# A nanobody against the bacterial oxidoreductase YlbE

The starting design is a nanobody that lays its CDR3 along an exposed strand of YlbE, beside a helix. The target sequence may cover only one domain.

Target: MYLASSELDWVILRPGTLVDSQGSGKVSAGLAIAYGEIPRDDVAAVLAALVERPGISRQIIELTQGATPIDLALSTLIPR

Starting nanobody: QVQLVESGGGLVQAGGTLKLSCAASGSIFSSQTMAWYRQAPGKQRELVASIKKGDSANYADSVKGRFTISKDNAENTLYLRMNSLKPEDTAVYYCKATKIEFFIQLRYWGQGTQVTVSS

Structure prediction before any mutation:
Amino acid sequence: MYLASSELDWVILRPGTLVDSQGSGKVSAGLAIAYGEIPRDDVAAVLAALVERPGISRQIIELTQGATPIDLALSTLIPR
Amino acid sequence: QVQLVESGGGLVQAGGTLKLSCAASGSIFSSQTMAWYRQAPGKQRELVASIKKGDSANYADSVKGRFTISKDNAENTLYLRMNSLKPEDTAVYYCKATKIEFFIQLRYWGQGTQVTVSS
């Protein structure tokens, strides 16, 4: 009933303009967010955090710098 | 095409030992993270143990000290050795591999193997 083993399980990030500034650990994430920049280090941190969040599946996540800590931002994307 | 296949589940007495295997293709086995998850009836799927490409292992608190995750790179096989099994370990155990290419994360799941621990 709760098996995902036979289905393709993917997540796609669509980051905004990548910059080399220091990562903040805070983002704006969702399906339709304002355009913006994001440090490469914050994109990498989001990719790493997604590994441990199988509940976020078959989604396109738009990502820019923002005010929300990465773990909190991803927690709001988990479908029920 | 079959990518991950679990085996080694079964019925065991409390206090017993099982060793689960997950056979993977070479390209899947070299993925950045491999892991075991489990799901008991009526519960959400939970992480049991993970092992990263650099062989760093992490364990759920409920299994720490009892379970060991390991890899055999020559056989492209992930293992979970489960000691001191408890009835609350009863679940379907799933093998997972995660591959990241650019901004895409692909996750590969096995079909699962049942582990039942009798009291």
């Amino acid at each position: 009933m709760y098996l995902a083993s036979s289905e393709l399980d993917w997540v796609i990030l669509r980051p905004g303009t990548l910059v080399d500034s220091q990562g903040s650990g805070k983002v704006s994430a969702g399906l339709a967010i304002a355009y913006g920049e994001i440090p490469r280090d914050d994109v990498a941190a989001v990719l790493a955090a997604l590994v441990e969040r199988p509940g976020i599946s078959r989604q396109i996540i738009e990502l820019t710098q923002g005010a929300t800590p990465i773990d909190l931002a991803l927690s709001t994307l988990i479908p029920r | 095409q079959v990518q991950l296949v679990e085996s080694g589940g079964g019925l065991v007495q409390a206090g017993g030992t099982l060793k689960l295997s997950c056979a993977a293709s070479g390209s899947i086995f070299s993925s950045q993270t491999m892991a075991w998850y489990r799901q008991a009836p009526g519960k959400q799927r939970e992480l049991v143990a993970s092992i990263k490409k650099g062989d760093s292992a992490n364990y759920a608190d409920s299994v720490k000290g009892r379970f060991t995750i390991s890899k055999d790179n020559a056989e492209n096989t992930l293992y979970l050795r489960m000691n001191s099994l408890k009835p609350e370990d009863t679940a379907v155990y799933y093998c997972k591999a995660t591959k990241i290419e650019f901004f895409i994360q692909l996750r590969y799941w096995g079909q699962g193997t049942q582990v039942t621990v009798s009291s």

Numbering runs sequentially along each chain, not by an antibody scheme. All structures and binding changes here are computed, not observed.

Binder F103, Q105 and R107 make backbone hydrogen bonds with target L13, V11 and D9, like an added strand of sheet. Binder T33, T98 and I100 cover the target helix at V51 and L47, where K96 also hydrogen-bonds to the backbone. From the framework, Y37 and W109 lie against target P54.

## 1. I100→L + F102→W + R107→E

Binder I100 rests on target L47, which F102 only grazes. R107 forms a salt bridge with target D9 and hydrogen-bonds to the backbone of target L50, R53 and I56. With these changes in place, the binder is predicted to bind far worse.

No reliable pose emerges. Glutamate plausibly repels D9 and cannot donate arginine's hydrogen bonds, though the other changes may contribute.

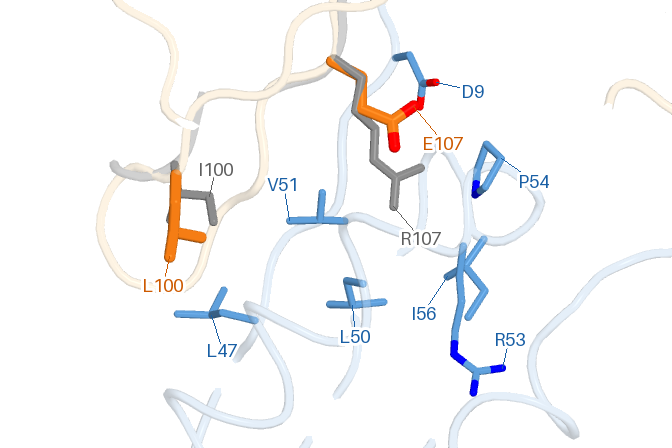
R107→E and I100→L laid onto the earlier pose near target D9, L47 and I56, with old side chains gray, new ones orange and target residues blue. In every panel, a dashed line is a polar contact in that particular model; only those that persist from model to model count as bonds in the text.

## 2. T98→I + I104→W + Q105→F

Binder T98 touches target V51, and I104 touches target I12. Q105 lies against target L50 and V51 and hydrogen-bonds to the L47 backbone. Predicted binding stays about level, so the starting design is kept.

F105 trades that hydrogen bond for packing on target V11 and L47, W104 reaches target L3, and I98 keeps V51. Binder F103 loses packing on target L13 and V43, so gains and losses may cancel.

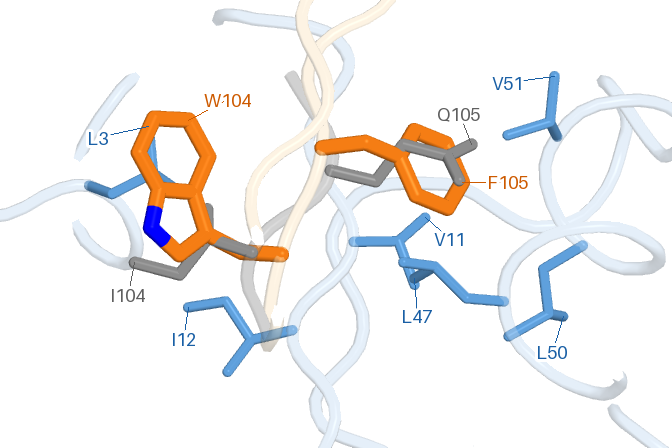
Q105→F and I104→W beside target L3, V11, I12 and L47.

## 3. T98→Y + F103→W + R107→V

Binder T98 contacts target V51, F103 covers target L13, P15 and V43, and R107 pairs with target D9. According to the prediction, this variant binds far worse than the starting design.

Its placement is uncertain. Valine cannot replace arginine's polar network, and the larger rings may crowd their sites.

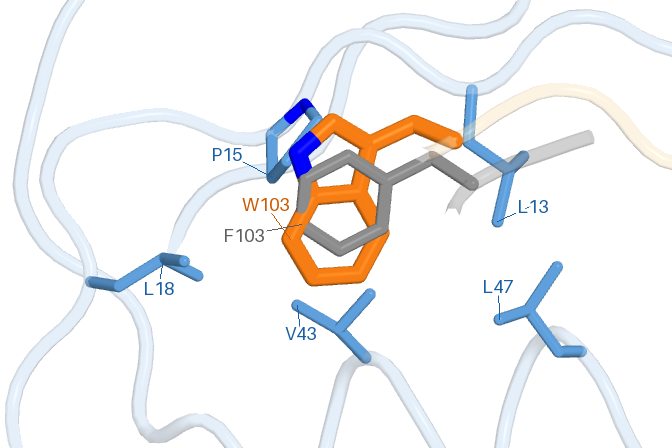
F103→W among target L13, P15, L18 and V43.

## 4. I104→M + L106→Y + R107→H

Binder I104, L106 and R107 meet target I12, W10 and D9 along the strand. The variant is expected to bind much more weakly.

There is no dependable pose to inspect. Histidine, shorter than arginine and mostly neutral, probably cannot both pair with D9 and reach the backbone beyond the helix.

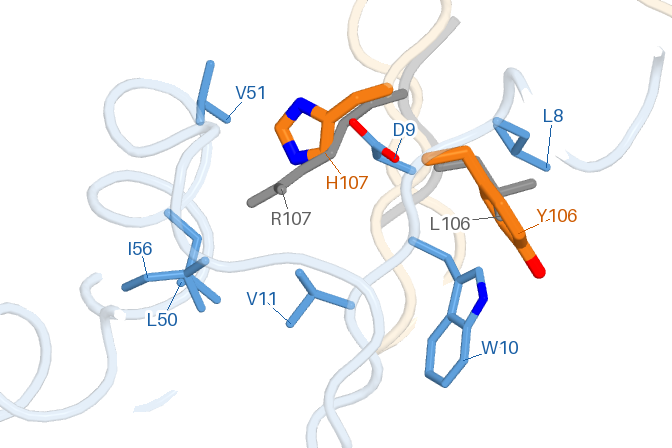
R107→H and L106→Y near target D9, W10 and L50.

## 5. T98→L + I100→W + L106→W

Binder T98, I100 and L106 rest on target V51, L47 and W10. With all three enlarged, the binder is predicted to bind far worse.

The model finds no convincing pose even with R107 intact. Crowding is plausible, but no single change can be blamed.

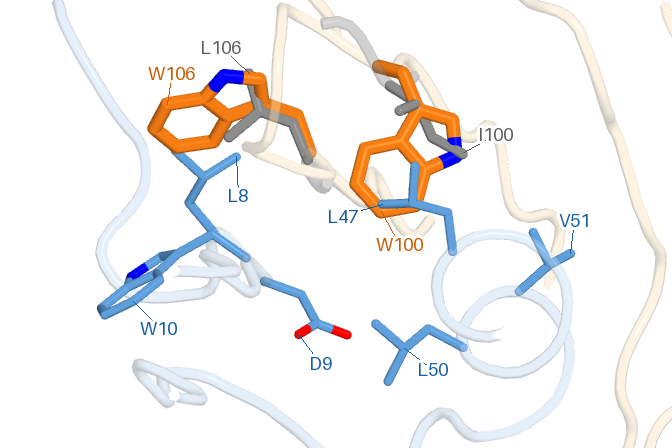
L106→W and I100→W near target W10, L47 and V51.

## 6. F102→L + I104→T + L106→A

Binder F102 brushes target L47, while I104 and L106 cover target I12 and W10. Modelled binding goes down.

The pose is again uncertain. Trimming these side chains together may leave too little nonpolar surface against the strand.

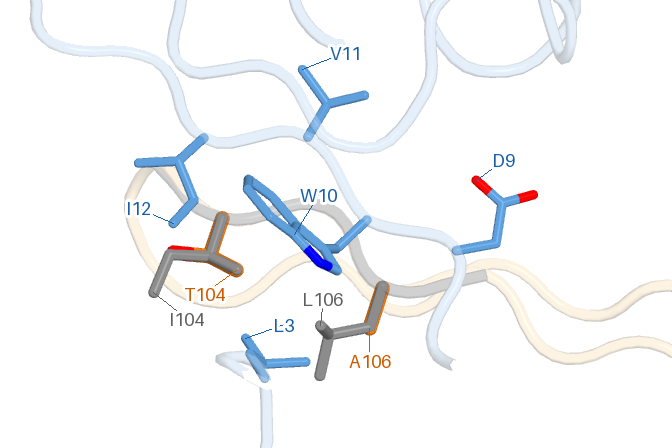
I104→T and L106→A beside target W10 and I12.

## 7. K53→R + N58→K + Q105→L

Binder K53 and N58, in CDR2, have no lasting target contact. Q105 sits against target L50 and V51, hydrogen-bonded to the L47 backbone. According to the prediction, this variant binds better than the starting design, and all three changes carry forward.

K58 forms a salt bridge with target E52, while R53 stays unengaged. L105 gives up the L47 hydrogen bond but keeps its packing and strand pairing. The new charge pair and a nonpolar side chain in a nonpolar site could each explain the gain.

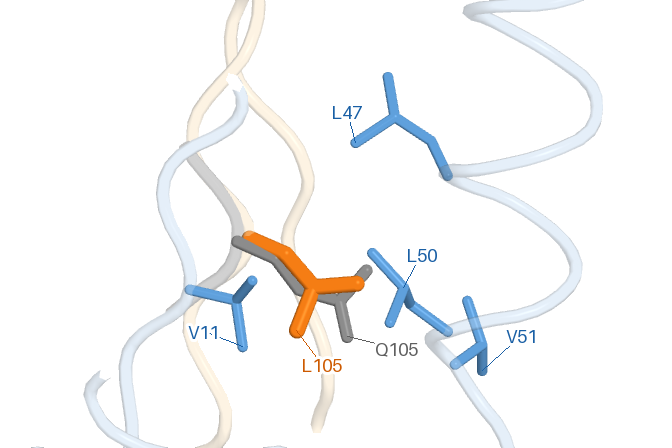
Q105→L among target V11, L47, L50 and V51.

## 8. S50→N + L105→R + L106→Y

Binder S50 lightly touches target E52, L105 lies on target L50 and V51, and L106 on target W10. The variant is expected to bind far worse than design 7.

No trustworthy pose results. Burying arginine's charge among the nonpolar residues around position 105 is a likely cost.

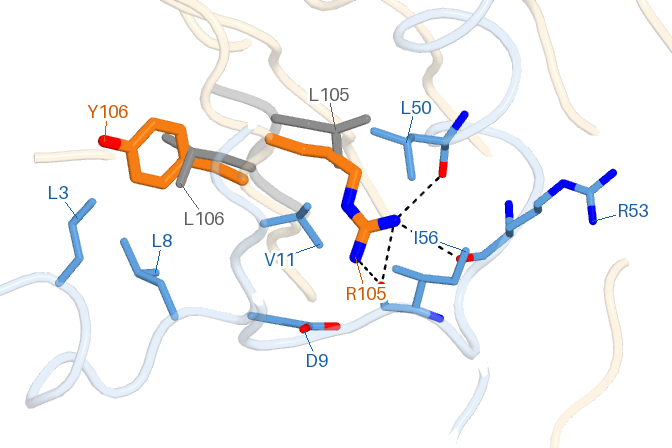
L105→R and L106→Y near target L8, V11 and L50.

## 9. S50→A + I100→L + L106→V

Binder S50 skims target E52, I100 contacts target L47, and L106 contacts target W10. With these changes, the binder is predicted to bind about the same, and design 7 stays.

A50 makes no regular contact, L100 keeps L47, and V106 shifts to target L3 and L8. Leucine is evidently tolerated at 100, which suggests it was not the main problem in design 1.

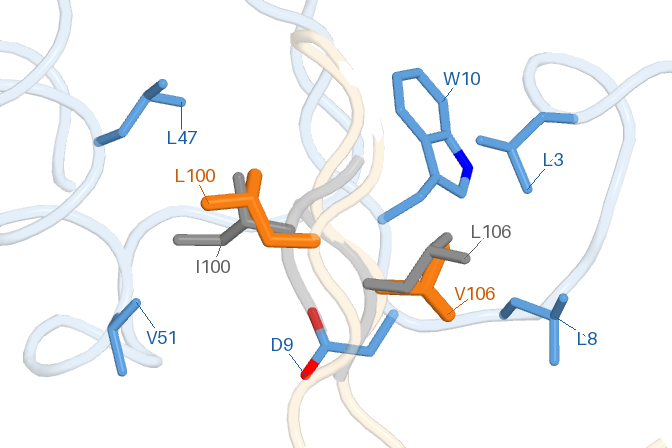
L106→V and I100→L beside target L3, L8 and L47.

## 10. K58→R + F103→L + L106→E

Binder K58 pairs with target E52, F103 now spans target L13, P15, L18 and V43, and L106 touches target W10. Computed binding stays roughly put, and nothing carries forward.

R58 preserves the salt bridge, and L103 retains L13 and P15. E106 only grazes the target, so packing at 106 seems dispensable.

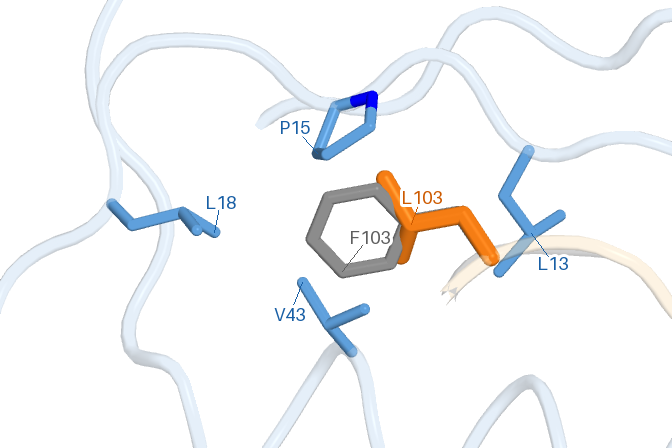
F103→L among target L13, P15, L18 and V43.

## 11. I100→T + L105→D + L106→F

Binder I100 and L105 cover the target helix at L47, L50 and V51, and L106 meets target W10. According to the prediction, this variant binds far worse than the best design so far.

It has no reliable pose. Aspartate is probably costly to bury at 105, and threonine offers L47 less nonpolar surface.

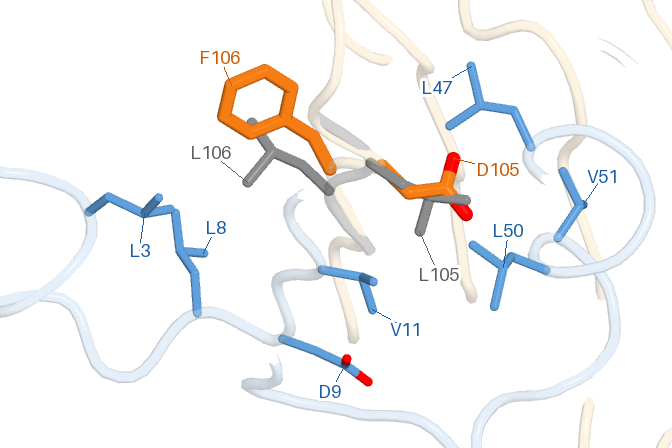
L105→D and L106→F laid onto the earlier pose near target L8, V11 and L50.

## 12. T33→S + F103→V + R107→L

Binder T33 contacts target V51, F103 covers the patch around target P15, and R107 links target D9 to the backbone beyond the helix. The variant is expected to bind worse.

L107 keeps the strand pairing but loses the salt bridge and side-chain hydrogen bonds, a likely cause. V103 also no longer reaches target L18 or V43, and S33 hardly meets V51.

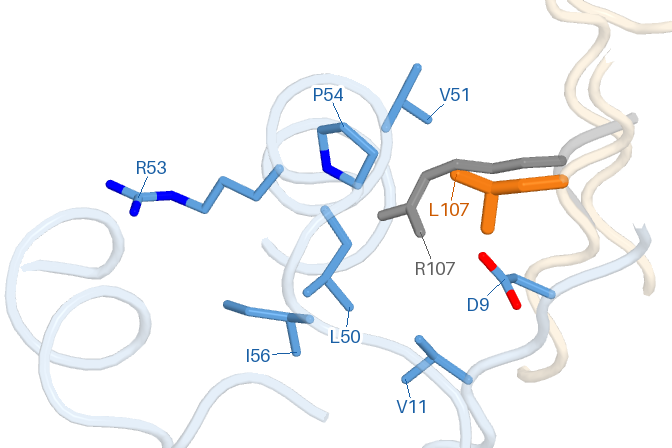
R107→L near target D9, L50, R53 and I56.

## 13. F103→W + L105→Y + Y108→I

Binder F103 sits by target P15 and L105 by target L50 and V51, while Y108 has no stable contact. With these changes, the binder is predicted to bind far worse.

The pose is unresolved. Phenylalanine was tolerated at 105 in design 2, so tyrosine's hydroxyl or the bulk of W103 are plausible causes.

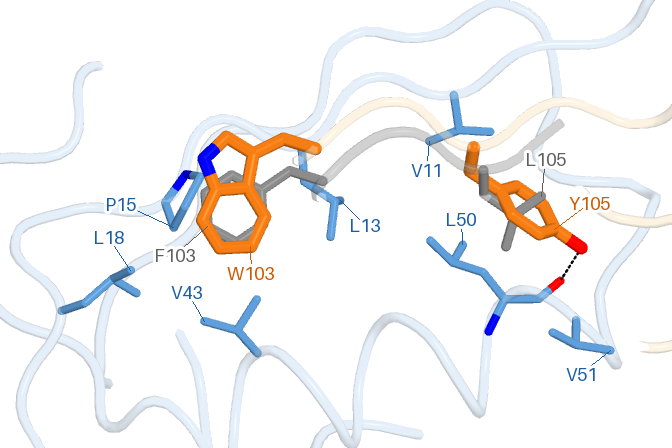
F103→W and L105→Y among target V11, P15, V43 and L50.

## 14. T33→D + I104→V + L106→R

Binder T33 touches target V51, I104 now only brushes target V11 and I12, and L106 rests on target W10. Predicted binding goes up, making this the best design so far, with all three changes kept.

D33 still contacts V51, V104 settles onto I12, and binder Y108 gains target S6. R106 only skims D9 and W10. Its charge may complement this acidic stretch, but no salt bridge appears, and the contacts do not clearly explain the gain.

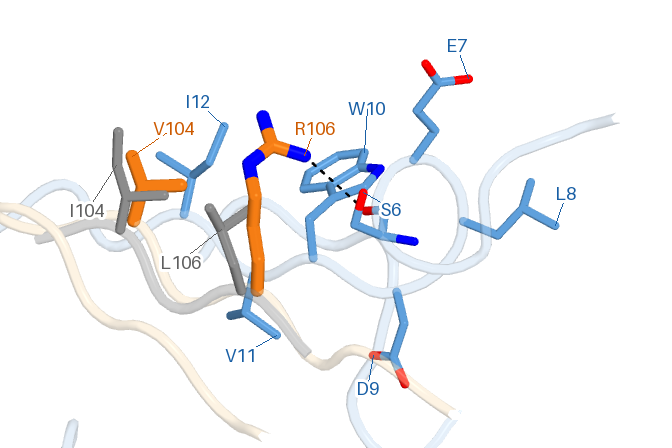
L106→R and I104→V beside target D9, W10 and I12.

## 15. I100→L + V104→I + R107→Y

Binder I100 and V104 contact target L47 and I12, and R107 bridges to target D9. According to the prediction, this variant binds far worse than design 14.

No convincing pose is found. L100 and I104 were both tolerated in design 9, so losing the arginine is the likeliest cause.

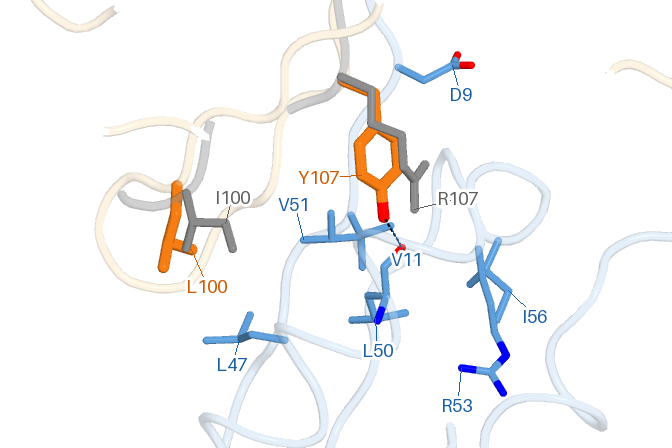
R107→Y and I100→L near target D9, L47 and I56.

## 16. T98→N + V104→I + Y108→M

Binder T98, V104 and Y108 touch target V51, I12 and S6. The variant is expected to bind worse.

N98 and I104 keep their partners, but M108 leaves S6. That loss may matter, as may a more polar side chain against V51.

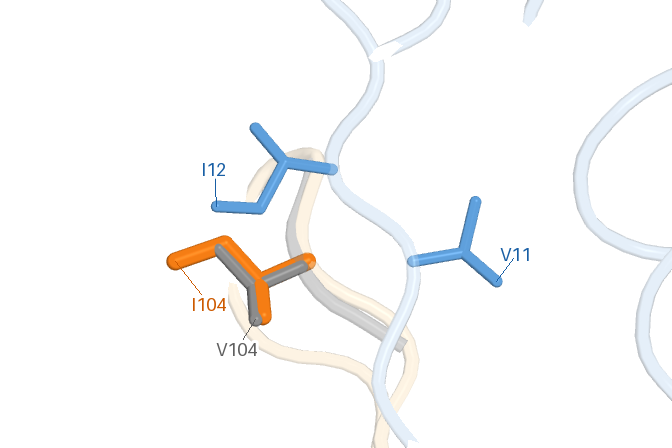
V104→I beside target V11 and I12.

## 17. F102→V + L105→E + R106→T

Binder F102 grazes target L47, L105 packs against target L50 and V51, and R106 skims target D9 and W10. With these changes, the binder is predicted to bind far worse.

V102 and T106 remain peripheral. E105 occupies leucine's place, probably burying an unpaired charge. Elsewhere, contacts with target E52, P54 and S6 are lost.

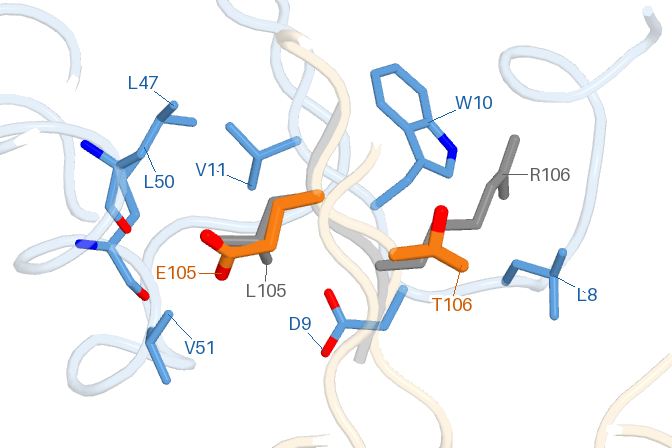
L105→E and R106→T near target W10, V11, L50 and V51.

## The resulting design

Design 14 is the best overall, carrying T33→D + K53→R + N58→K + I104→V + Q105→L + L106→R. It is predicted to bind far better than the start, with moderate confidence in the modelled interface.

Final nanobody: QVQLVESGGGLVQAGGTLKLSCAASGSIFSSQDMAWYRQAPGKQRELVASIKRGDSAKYADSVKGRFTISKDNAENTLYLRMNSLKPEDTAVYYCKATKIEFFVLRRYWGQGTQVTVSS

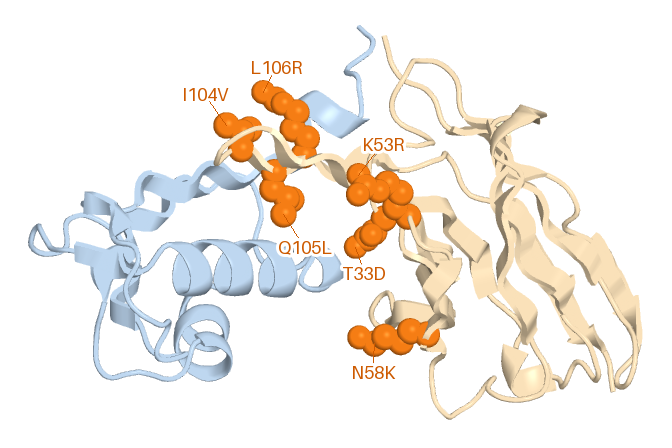
The final complex, with the target pale blue, the binder pale orange and side chains that differ from the start as orange spheres.

## What this target wants

The predictions favor a CDR3 that pairs with the target strand through binder positions 103, 105 and 107. Arginine suits 107, where it engages target D9 and the backbone past the helix; every design replacing it fares worse. Position 105 favors an uncharged side chain such as leucine against target L50 and V51. Phenylalanine or leucine suits 103, and isoleucine or leucine suits 100.

At the edges, the predictions favor a positive residue at binder 58 facing target E52, and valine at 104 with tyrosine at 108. Position 106 accepts aliphatic or charged side chains.

They disfavor charge at 105, tryptophan at 103 and aromatics at 106. Because changes always come in groups, these preferences remain inferences.